Designing a nanobody against a polymerase beta nucleotidyltransferase domain

The target is a polymerase beta nucleotidyltransferase domain-containing protein from Eubacterium sp. An11: MIMVIYTRMKKETLQGLNKSCLVSKRHLDAINKCVEIIQCFDLVFEEIILFGSCAKSRSRFGSDIDLMILVNEMPPKKKIFDLKNILCDEIEMKSGIEVDLKVATVTNFNSAKSFFYNVIKKDGIILWKS

The starting nanobody, numbered sequentially along its chain, is: QVQLVESGGGVVQAGGSLRLSCAASGSTLTINVMAWYRQAPGNVRRLVAAIIADSGIANYEDSVRGRFTISRDNAENTVSLQMNSLKPEDTAIYYCNVKLSAPGRVIRAESWGQGTQVTVSS

A model of the two together, with the target as the first chain:
């Protein structure tokens, strides 16, 4: 009889500016690298926010990293595409963790009109703020 | 607090070269990203080049791509900017910047150098 032993994945604390969450070391390392890549990229931004299952401490092995970048003015679509490609190459291809990147203006994000943005405001973890 | 000391600025004729250097010291925090920004008179400070300290991945502003090279010296906590084929529009104050991580490994802080003047005459 072959017994499959599931080792409980140890979760580590990711401390944001506003609150914390629990993620695997694998996800924590990948999130840190996402922040480094974004900070290295030629983009003027105000905030980086983690949301989704990672931010709610409900991530599993296959969970995505969901990120929101807040800007004062939307960059050209090609610049967003280029950043997504770098994140894919450096994070997804190397770690197997998908990165879902959203970009919004501070004005649109703070609007009461979007249910999606309101969920991120409630559950999101601020990783960087200028 | 990390201390940043910039050097290598000066006056050069168009087509010439300069090498900027920035040495970081005095911090227990991890330096994750090192960068050069510039500010011309009457303009906002803009990214010129950045490098991820661990991996060496570098990125450049479009107008300097192919002319400028950012590099890090692993042993010295030093970032350099080799500037070739300089143009009068490269005239600016150049600032060293570092992004720092605290416990928890998320980048939390940054530090700026005092700046070094680069002047490119035609």
């Amino acid at each position: 009889m072959i017994m499959v032993i599931y080792t409980r994945m140890k979760k580590e604390t990711l401390q944001g500016l506003n609150k914390s969450c629990l993620v695997s070391k694998r996800h924590l390392d990948a999130i840190n690298k996402c922040v480094e890549i974004i900070q290295c990229f030629d983009l003027v931004f105000e905030e980086i926010i983690l949301f989704g299952s990672c931010a709610k401490s409900r991530s599993r092995f296959g969970s995505d990293i969901d990120l929101m970048i807040l800007v004062n003015e939307m960059p050209p679509k090609k610049k967003i595409f280029d950043l997504k490609n770098i994140l894919c190459d450096e994070i997804e291809m190397k770690s197997g963790i998908e990165v879902d990147l959203k970009v919004a203006t501070v004005t649109n994000f703070n609007s009461a009109k979007s249910f999606f943005y309101n969920v991120i405001k409630k559950d999101g973890i601020i990783l960087w703020k200028s | 607090q990390v201390q940043l000391v910039e050097s290598g600025g000066g006056v050069v004729q168009a087509g010439g070269s300069l090498r900027l250097s920035c040495a970081a010291s005095g911090s227990t925090l991890t330096i994750n990203v090192m960068a050069w920004y510039r500010q011309a008179p009457g303009n906002v400070r803009r990214l010129v080049a950045a490098i991820i300290a661990d991996s060496g991945i570098a990125n450049y502003e479009d107008s300097v791509r192919g002319r400028f090279t950012i590099s890090r010296d692993n042993a010295e906590n030093t970032v350099s900017l080799q500037m070739n084929s300089l143009k009068p529009e490269d005239t600016a104050i150049y600032y060293c910047n570092v992004k720092l991580s605290a416990p928890g490994r998320v980048i939390r802080a940054e530090s700026w150098g005092q700046g070094t003047q680069v002047t490119v005459s035609s």

All structures and outcomes here are computed rather than measured, with a model's score of the interface standing in for binding.

1. What does phenylalanine in place of Ala109 do in the binder's CDR3? It gives a predicted gain, and this design replaces the starting one as the reference, the best so far. Both side chains only graze the target's Trp128, so the contacts do not explain the improvement.

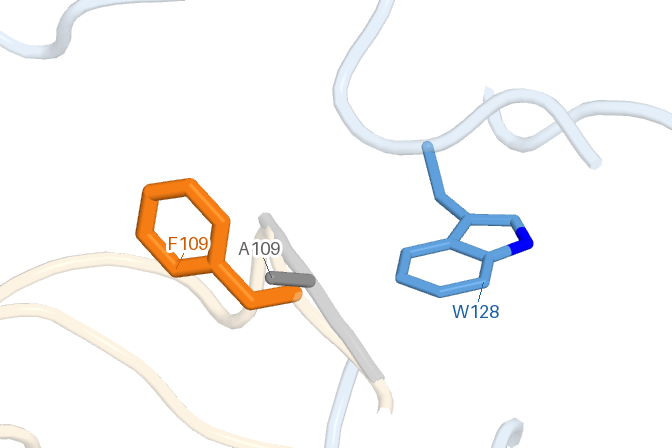
Phenylalanine in place of Ala109 near Trp128, with the old side chain gray, the new one orange and target residues blue, as in all the close-ups. Here and below, any dashes link polar atoms that lie close in one sampled model; the discussion ignores those that don't recur across predictions.

2. How does lysine in place of the binder's Asn32, in CDR1, compare? It is about level by the score, and the reference stays. Asparagine rests against the target's Glu36 and hydrogen-bonds to it, while lysine keeps the packing and forms a salt bridge. One polar interaction may simply be replacing another of similar worth.

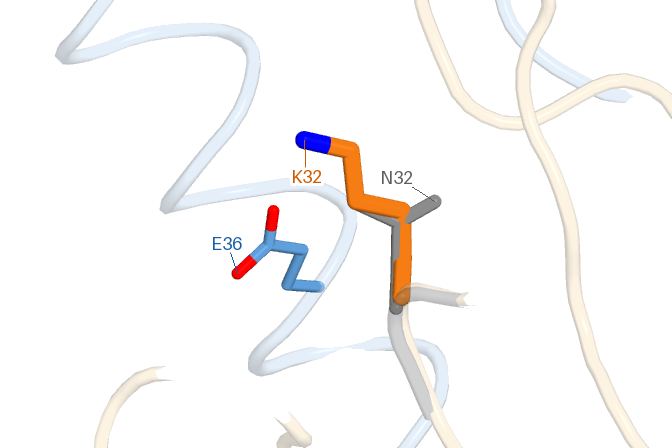
Lysine in place of the binder's Asn32, with the target's Glu36.

3. What happens with leucine in place of Ala50 in CDR2 and tryptophan in place of Glu110 in CDR3? The pair is expected to hurt and is not kept. The nanobody adopts a different pose: position 50 leaves the target's Cys40 for Phe61, and position 110 gives up the target's Trp128 without finding a steady partner. The added bulk may not fit the original site, but this step cannot separate the two substitutions.

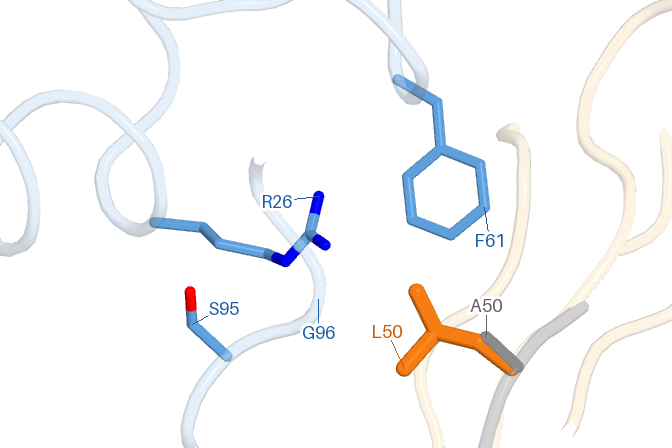
Leucine in place of Ala50, with the old binder laid onto the new pose and the target's Arg26, Phe61, Ser95 and Gly96 drawn.

4. And lysine in place of the binder's Asn32 together with glutamate in place of Arg108 in CDR3? This design is superior by the score, and both substitutions enter the reference. Lys32 lies against the target's Glu36, this time without a salt bridge. Arg108 packs on the target's Gln15 and Leu17 and hydrogen-bonds to the Gln15 backbone, whereas Glu108 merely brushes Trp128. Since lysine alone changes little in step 2, the gain probably involves glutamate, alone or in concert with it. The contacts offer no clear reason for it.

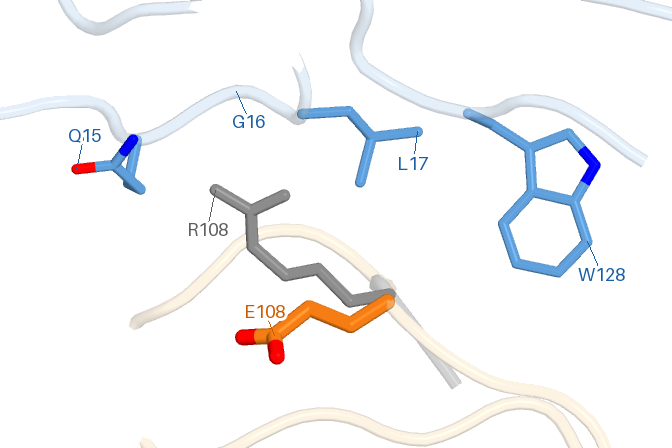
Glutamate in place of Arg108, with the target's Gln15, Gly16, Leu17 and Trp128.

5. What comes of serine in place of Asn59, in CDR2? The result is expected to be a stronger binder and becomes the reference. Asparagine packs against the target's Cys40 and Phe41 and hydrogen-bonds to the Cys40 backbone. Serine keeps the Cys40 packing, lets go of Phe41 and bonds to the backbone of Asp42. A short polar side chain seems to fit well where the target's helix runs into a loop.

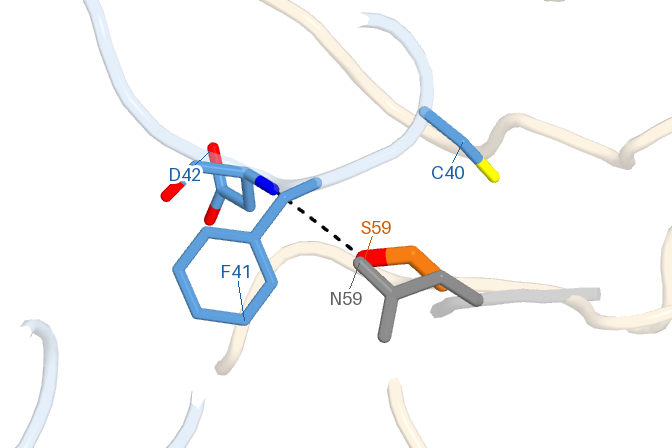
Serine in place of Asn59, with the target's Cys40, Phe41 and Asp42.

6. How does leucine in place of Ala50 fare on its own? It brings a large predicted loss and is dropped. Alanine sits against the target's Cys40, but with leucine the model cannot place the nanobody with confidence. Together with the changed pose in step 3, this suggests that the space has room for little more than a methyl group.

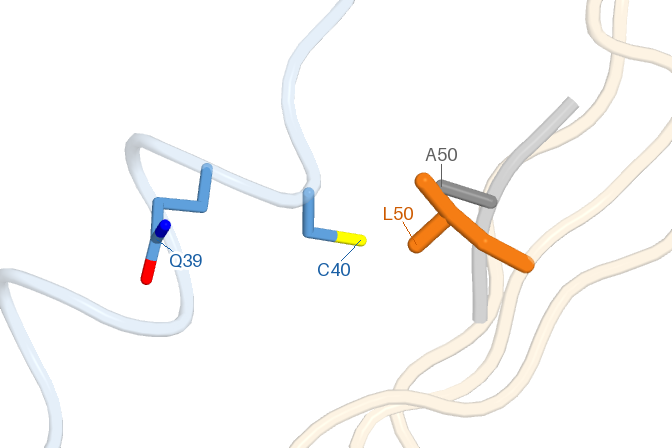
Leucine in place of Ala50, with the target's Gln39 and Cys40.

7. What is the effect of tryptophan in place of Ser59? The design is far inferior by the score, so serine stays. No reliable pose emerges to replace serine's packing on the target's Cys40 and its bond to the Asp42 backbone. The large indole ring probably cannot fit where asparagine and serine do.

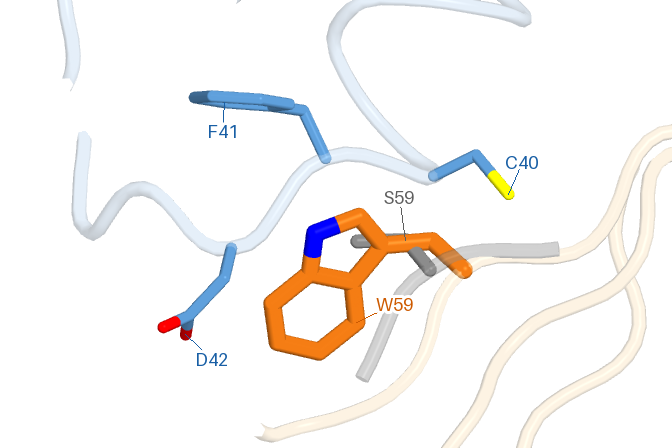
Tryptophan in place of Ser59, with the target's Cys40, Phe41 and Asp42.

8. What about leucine in place of Ile57 in CDR2, with methionine in place of Arg105 in CDR3? The predicted binding is essentially unchanged, and neither is adopted. Leucine meets the target's Glu90 as isoleucine does, and methionine, like arginine, only skims the target's Gln15 and Asn32. Elsewhere, the binder's Lys99 and Val106 stop packing on the target's Trp128 and Asn32, respectively, at no evident net cost. Both substituted positions appear to have some latitude.

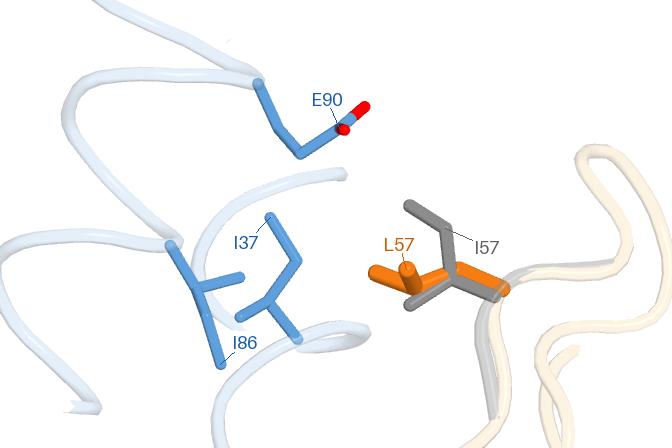
Leucine in place of Ile57, with the target's Ile37, Ile86 and Glu90.

9. Where does leucine in place of Val106, in CDR3, leave the design? It is expected to be a weaker binder, and valine is retained. Valine nestles against the target's Leu14, Asn32 and Val35, with a backbone hydrogen bond to that Asn32. Leucine keeps the packing and reaches Leu127, but the bond disappears. The binder's Lys99 and Glu110 also part from the target's Trp128, and Ile107 from its Val35. The longer side chain may be nudging the loop out of its seat.

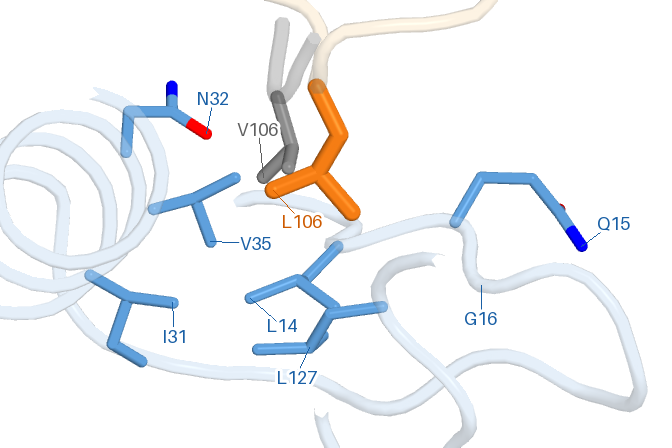
Leucine in place of Val106, with the target's Leu14, Gln15, Gly16, Ile31, Asn32, Val35 and Leu127.

10. What follows from isoleucine in place of Val33 in CDR1 and leucine in place of Ile107 in CDR3? The pair is expected to hurt badly and is set aside. Ile33 adds the target's Gln39 to valine's contacts with Glu36 and Cys40. Ile107 spans the target's Val35, Glu36, Gln39 and Trp128, but leucine holds only Gln39. The binder's Lys99 and Glu110 lose Trp128 too, and its Asp54 comes close to the like-charged Glu36. A poorer fit at 107 is a plausible cause, though neither substitution is tested alone.

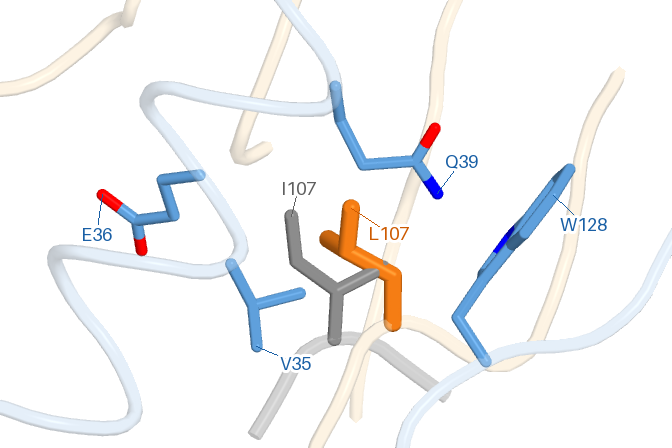
Leucine in place of Ile107, with the target's Val35, Glu36, Gln39 and Trp128.

11. How does CDR3 respond to proline in place of Gly104? The predicted loss is large, and the reference stands. Glycine's backbone hydrogen-bonds to the target's Asn32, while proline makes only glancing contact with Thr13, Leu14 and Gln15. The binder's Val106 loses its own bond to that Asn32, and Lys99 and Ile107 come off the target's Trp128. Proline restricts the backbone and has no amide hydrogen, either of which could upset this loop.

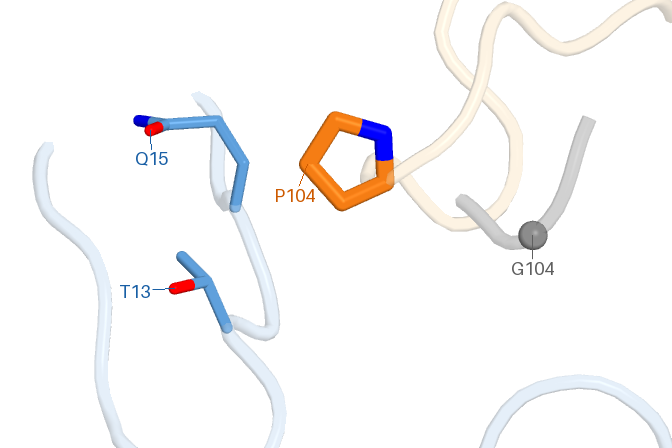
Proline in place of Gly104, with the old binder laid onto the new pose and the target's Thr13 and Gln15 drawn.

12. What does alanine in place of Val106 change? It is expected to make a much weaker binder and is not carried forward. The backbone bond to the target's Asn32 survives, but the packing on Leu14, Asn32 and Val35 is gone, and the binder's Asp54 again nears the target's Glu36. Read alongside step 9, this suggests that the position has to fill a largely hydrophobic patch while also keeping its backbone in place.

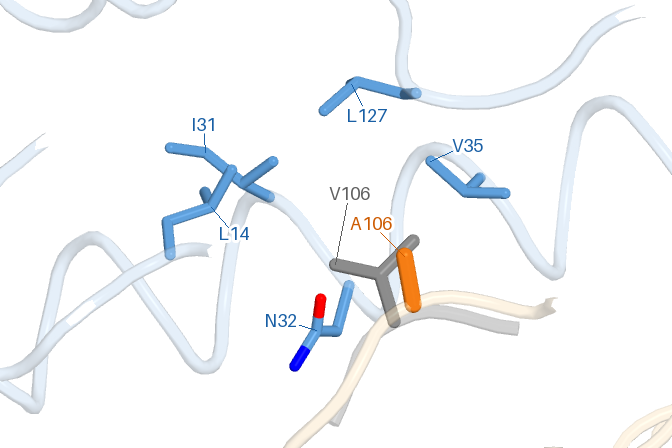
Alanine in place of Val106, with the target's Leu14, Ile31, Asn32, Val35 and Leu127.

13. How do threonine in place of Val33 and leucine in place of Ile51, in CDR2, perform together? They are far inferior by the score, and both are discarded. Threonine keeps valine's contacts with the target's Glu36 and Cys40, and position 51 hardly meets Cys40 either way. The binder's Ser59 stops packing on Cys40, and its Asp54 forms a salt bridge with the target's Lys33 while approaching Glu36. Added polarity at 33 or a shift in CDR2 could be responsible, but the local contacts leave the size of the loss unexplained.

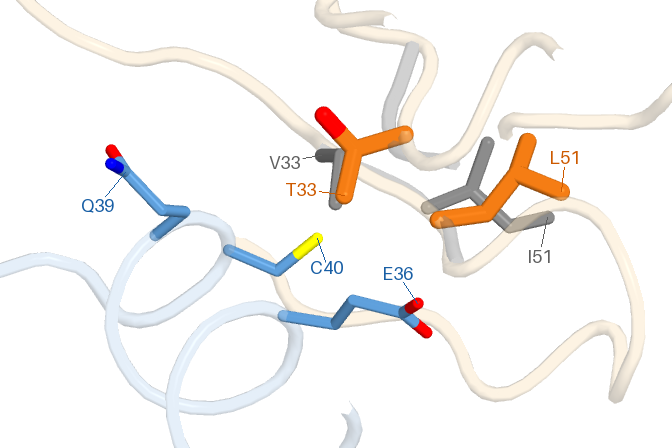
Threonine in place of Val33 and leucine in place of Ile51, with the target's Glu36, Gln39 and Cys40.

14. What results from threonine in place of Lys32 and histidine in place of Arg105? There is a large predicted loss, so the reference is unchanged. Threonine still lies against the target's Glu36, and histidine packs on Gln15, which arginine only grazes. However, the binder's Gly104 and Val106 both lose their backbone bonds to the target's Asn32, Ile107 leaves Glu36, and Asp54 draws near it. CDR3 seems to have slipped, though neither substitution can be singled out.

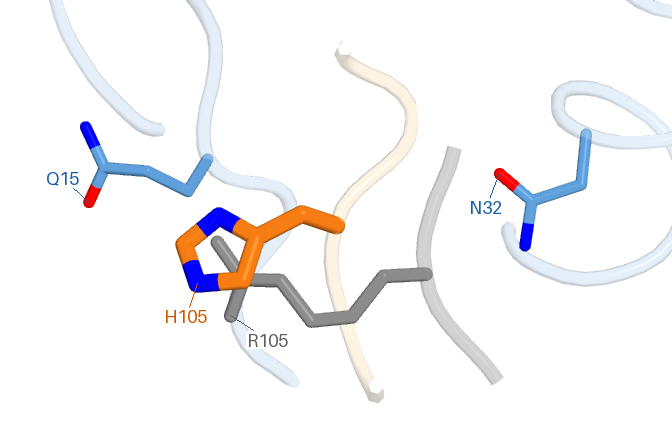
Histidine in place of Arg105, with the target's Gln15 and Asn32.

15. What happens with arginine in place of Val106? It is expected to hurt, and valine remains. Arginine hydrogen-bonds to the backbones of the target's Gln15 and Leu127 and packs on Asn32 and Leu127, but gives up Leu14, Val35 and the backbone bond to Asn32. The binder's Ile52, Lys99 and Ile107 also shed contacts. The new polar interactions apparently do not repay the loss of valine's compact hydrophobic fit.

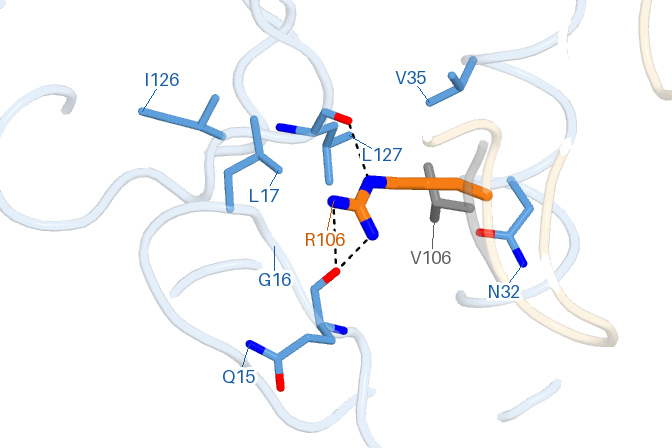
Arginine in place of Val106, with the target's Gln15, Gly16, Leu17, Asn32, Val35, Ile126 and Leu127.

16. How does the design take isoleucine in place of Ser59 and tryptophan in place of Glu108? It is expected to be a far weaker binder and is not kept. The model finds no dependable pose, so there are no new contacts to compare. Isoleucine lacks the hydroxyl that suits serine to the target's Asp42 backbone, which echoes step 7, but the bulky tryptophan at 108 may also contribute.

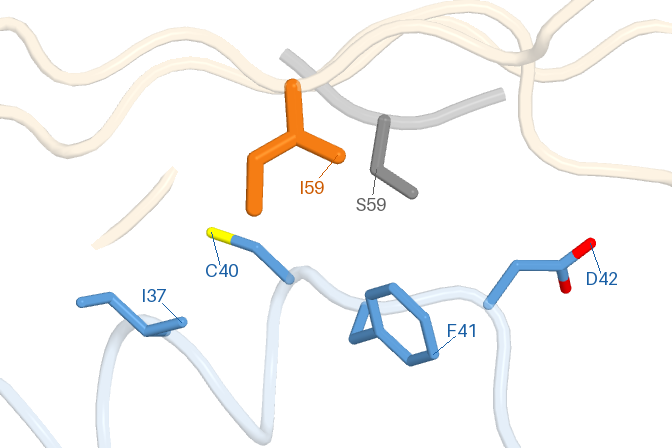
Isoleucine in place of Ser59, with the target's Ile37, Cys40, Phe41 and Asp42.

17. What do tyrosine in place of Gly104 and phenylalanine in place of Val106 bring? They bring a large predicted loss, and the reference holds. Tyrosine has no stable contact with the target, while phenylalanine adds the target's Ile31 and Leu127 to valine's partners. Both backbone bonds to the target's Asn32 vanish, and the binder's Val33, Lys99 and Ile107 lose contacts. Either ring could be displacing the loop, and the wider packing does not compensate.

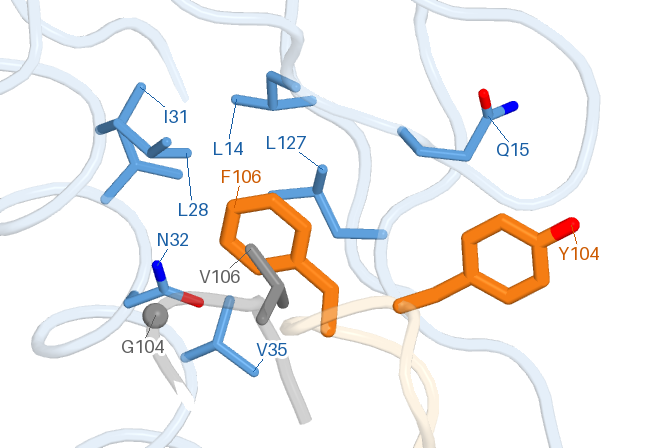
Phenylalanine in place of Val106 and tyrosine in place of Gly104, with the target's Leu14, Gln15, Leu28, Ile31, Asn32, Val35 and Leu127.

The best design overall is the reference from step 5, carrying Lys32, Ser59, Glu108 and Phe109. It is far superior to the start by the score, and its interface is predicted with confidence.

Its sequence is: QVQLVESGGGVVQAGGSLRLSCAASGSTLTIKVMAWYRQAPGNVRRLVAAIIADSGIASYEDSVRGRFTISRDNAENTVSLQMNSLKPEDTAIYYCNVKLSAPGRVIEFESWGQGTQVTVSS

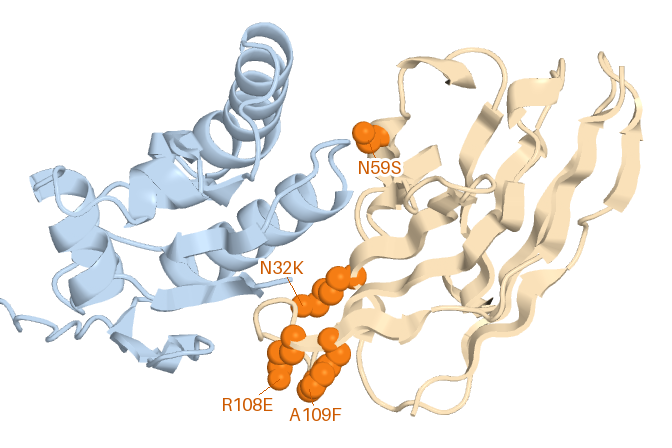
The whole final complex, with the target pale blue, the binder pale orange and the side chains that differ from the start as orange spheres.

So what does this target want from a binder? The predictions favor a close fit along its helix from Asn32 to Cys40 and against the nearby Leu14 and Trp128. In the binder's CDR3, they favor a flexible glycine at 104 and a compact hydrophobic valine at 106, both bonded through the backbone to the target's Asn32. Ile107 spans the helix and Trp128, with Lys99 and Glu110 also resting on that ring. Glu108 and Phe109 accompany predicted gains despite making little contact.

Around the target's Cys40, the predictions favor a small alanine at binder position 50 and a short hydrogen-bonding serine at 59. The binder's nonpolar Val33 and Ile52 cover the target's Glu36 and Cys40, with Lys32 beside Glu36, Leu47 on Asp42 and Ile57 on Glu90.

They disfavor bulk at 50 or 59, proline at 104, and every replacement tried at 106, whether smaller, larger or charged. Broken backbone bonds to the target's Asn32 and the binder's Asp54 drifting toward Glu36 recur in designs predicted to be weaker, and are best read as warning signs rather than proven causes.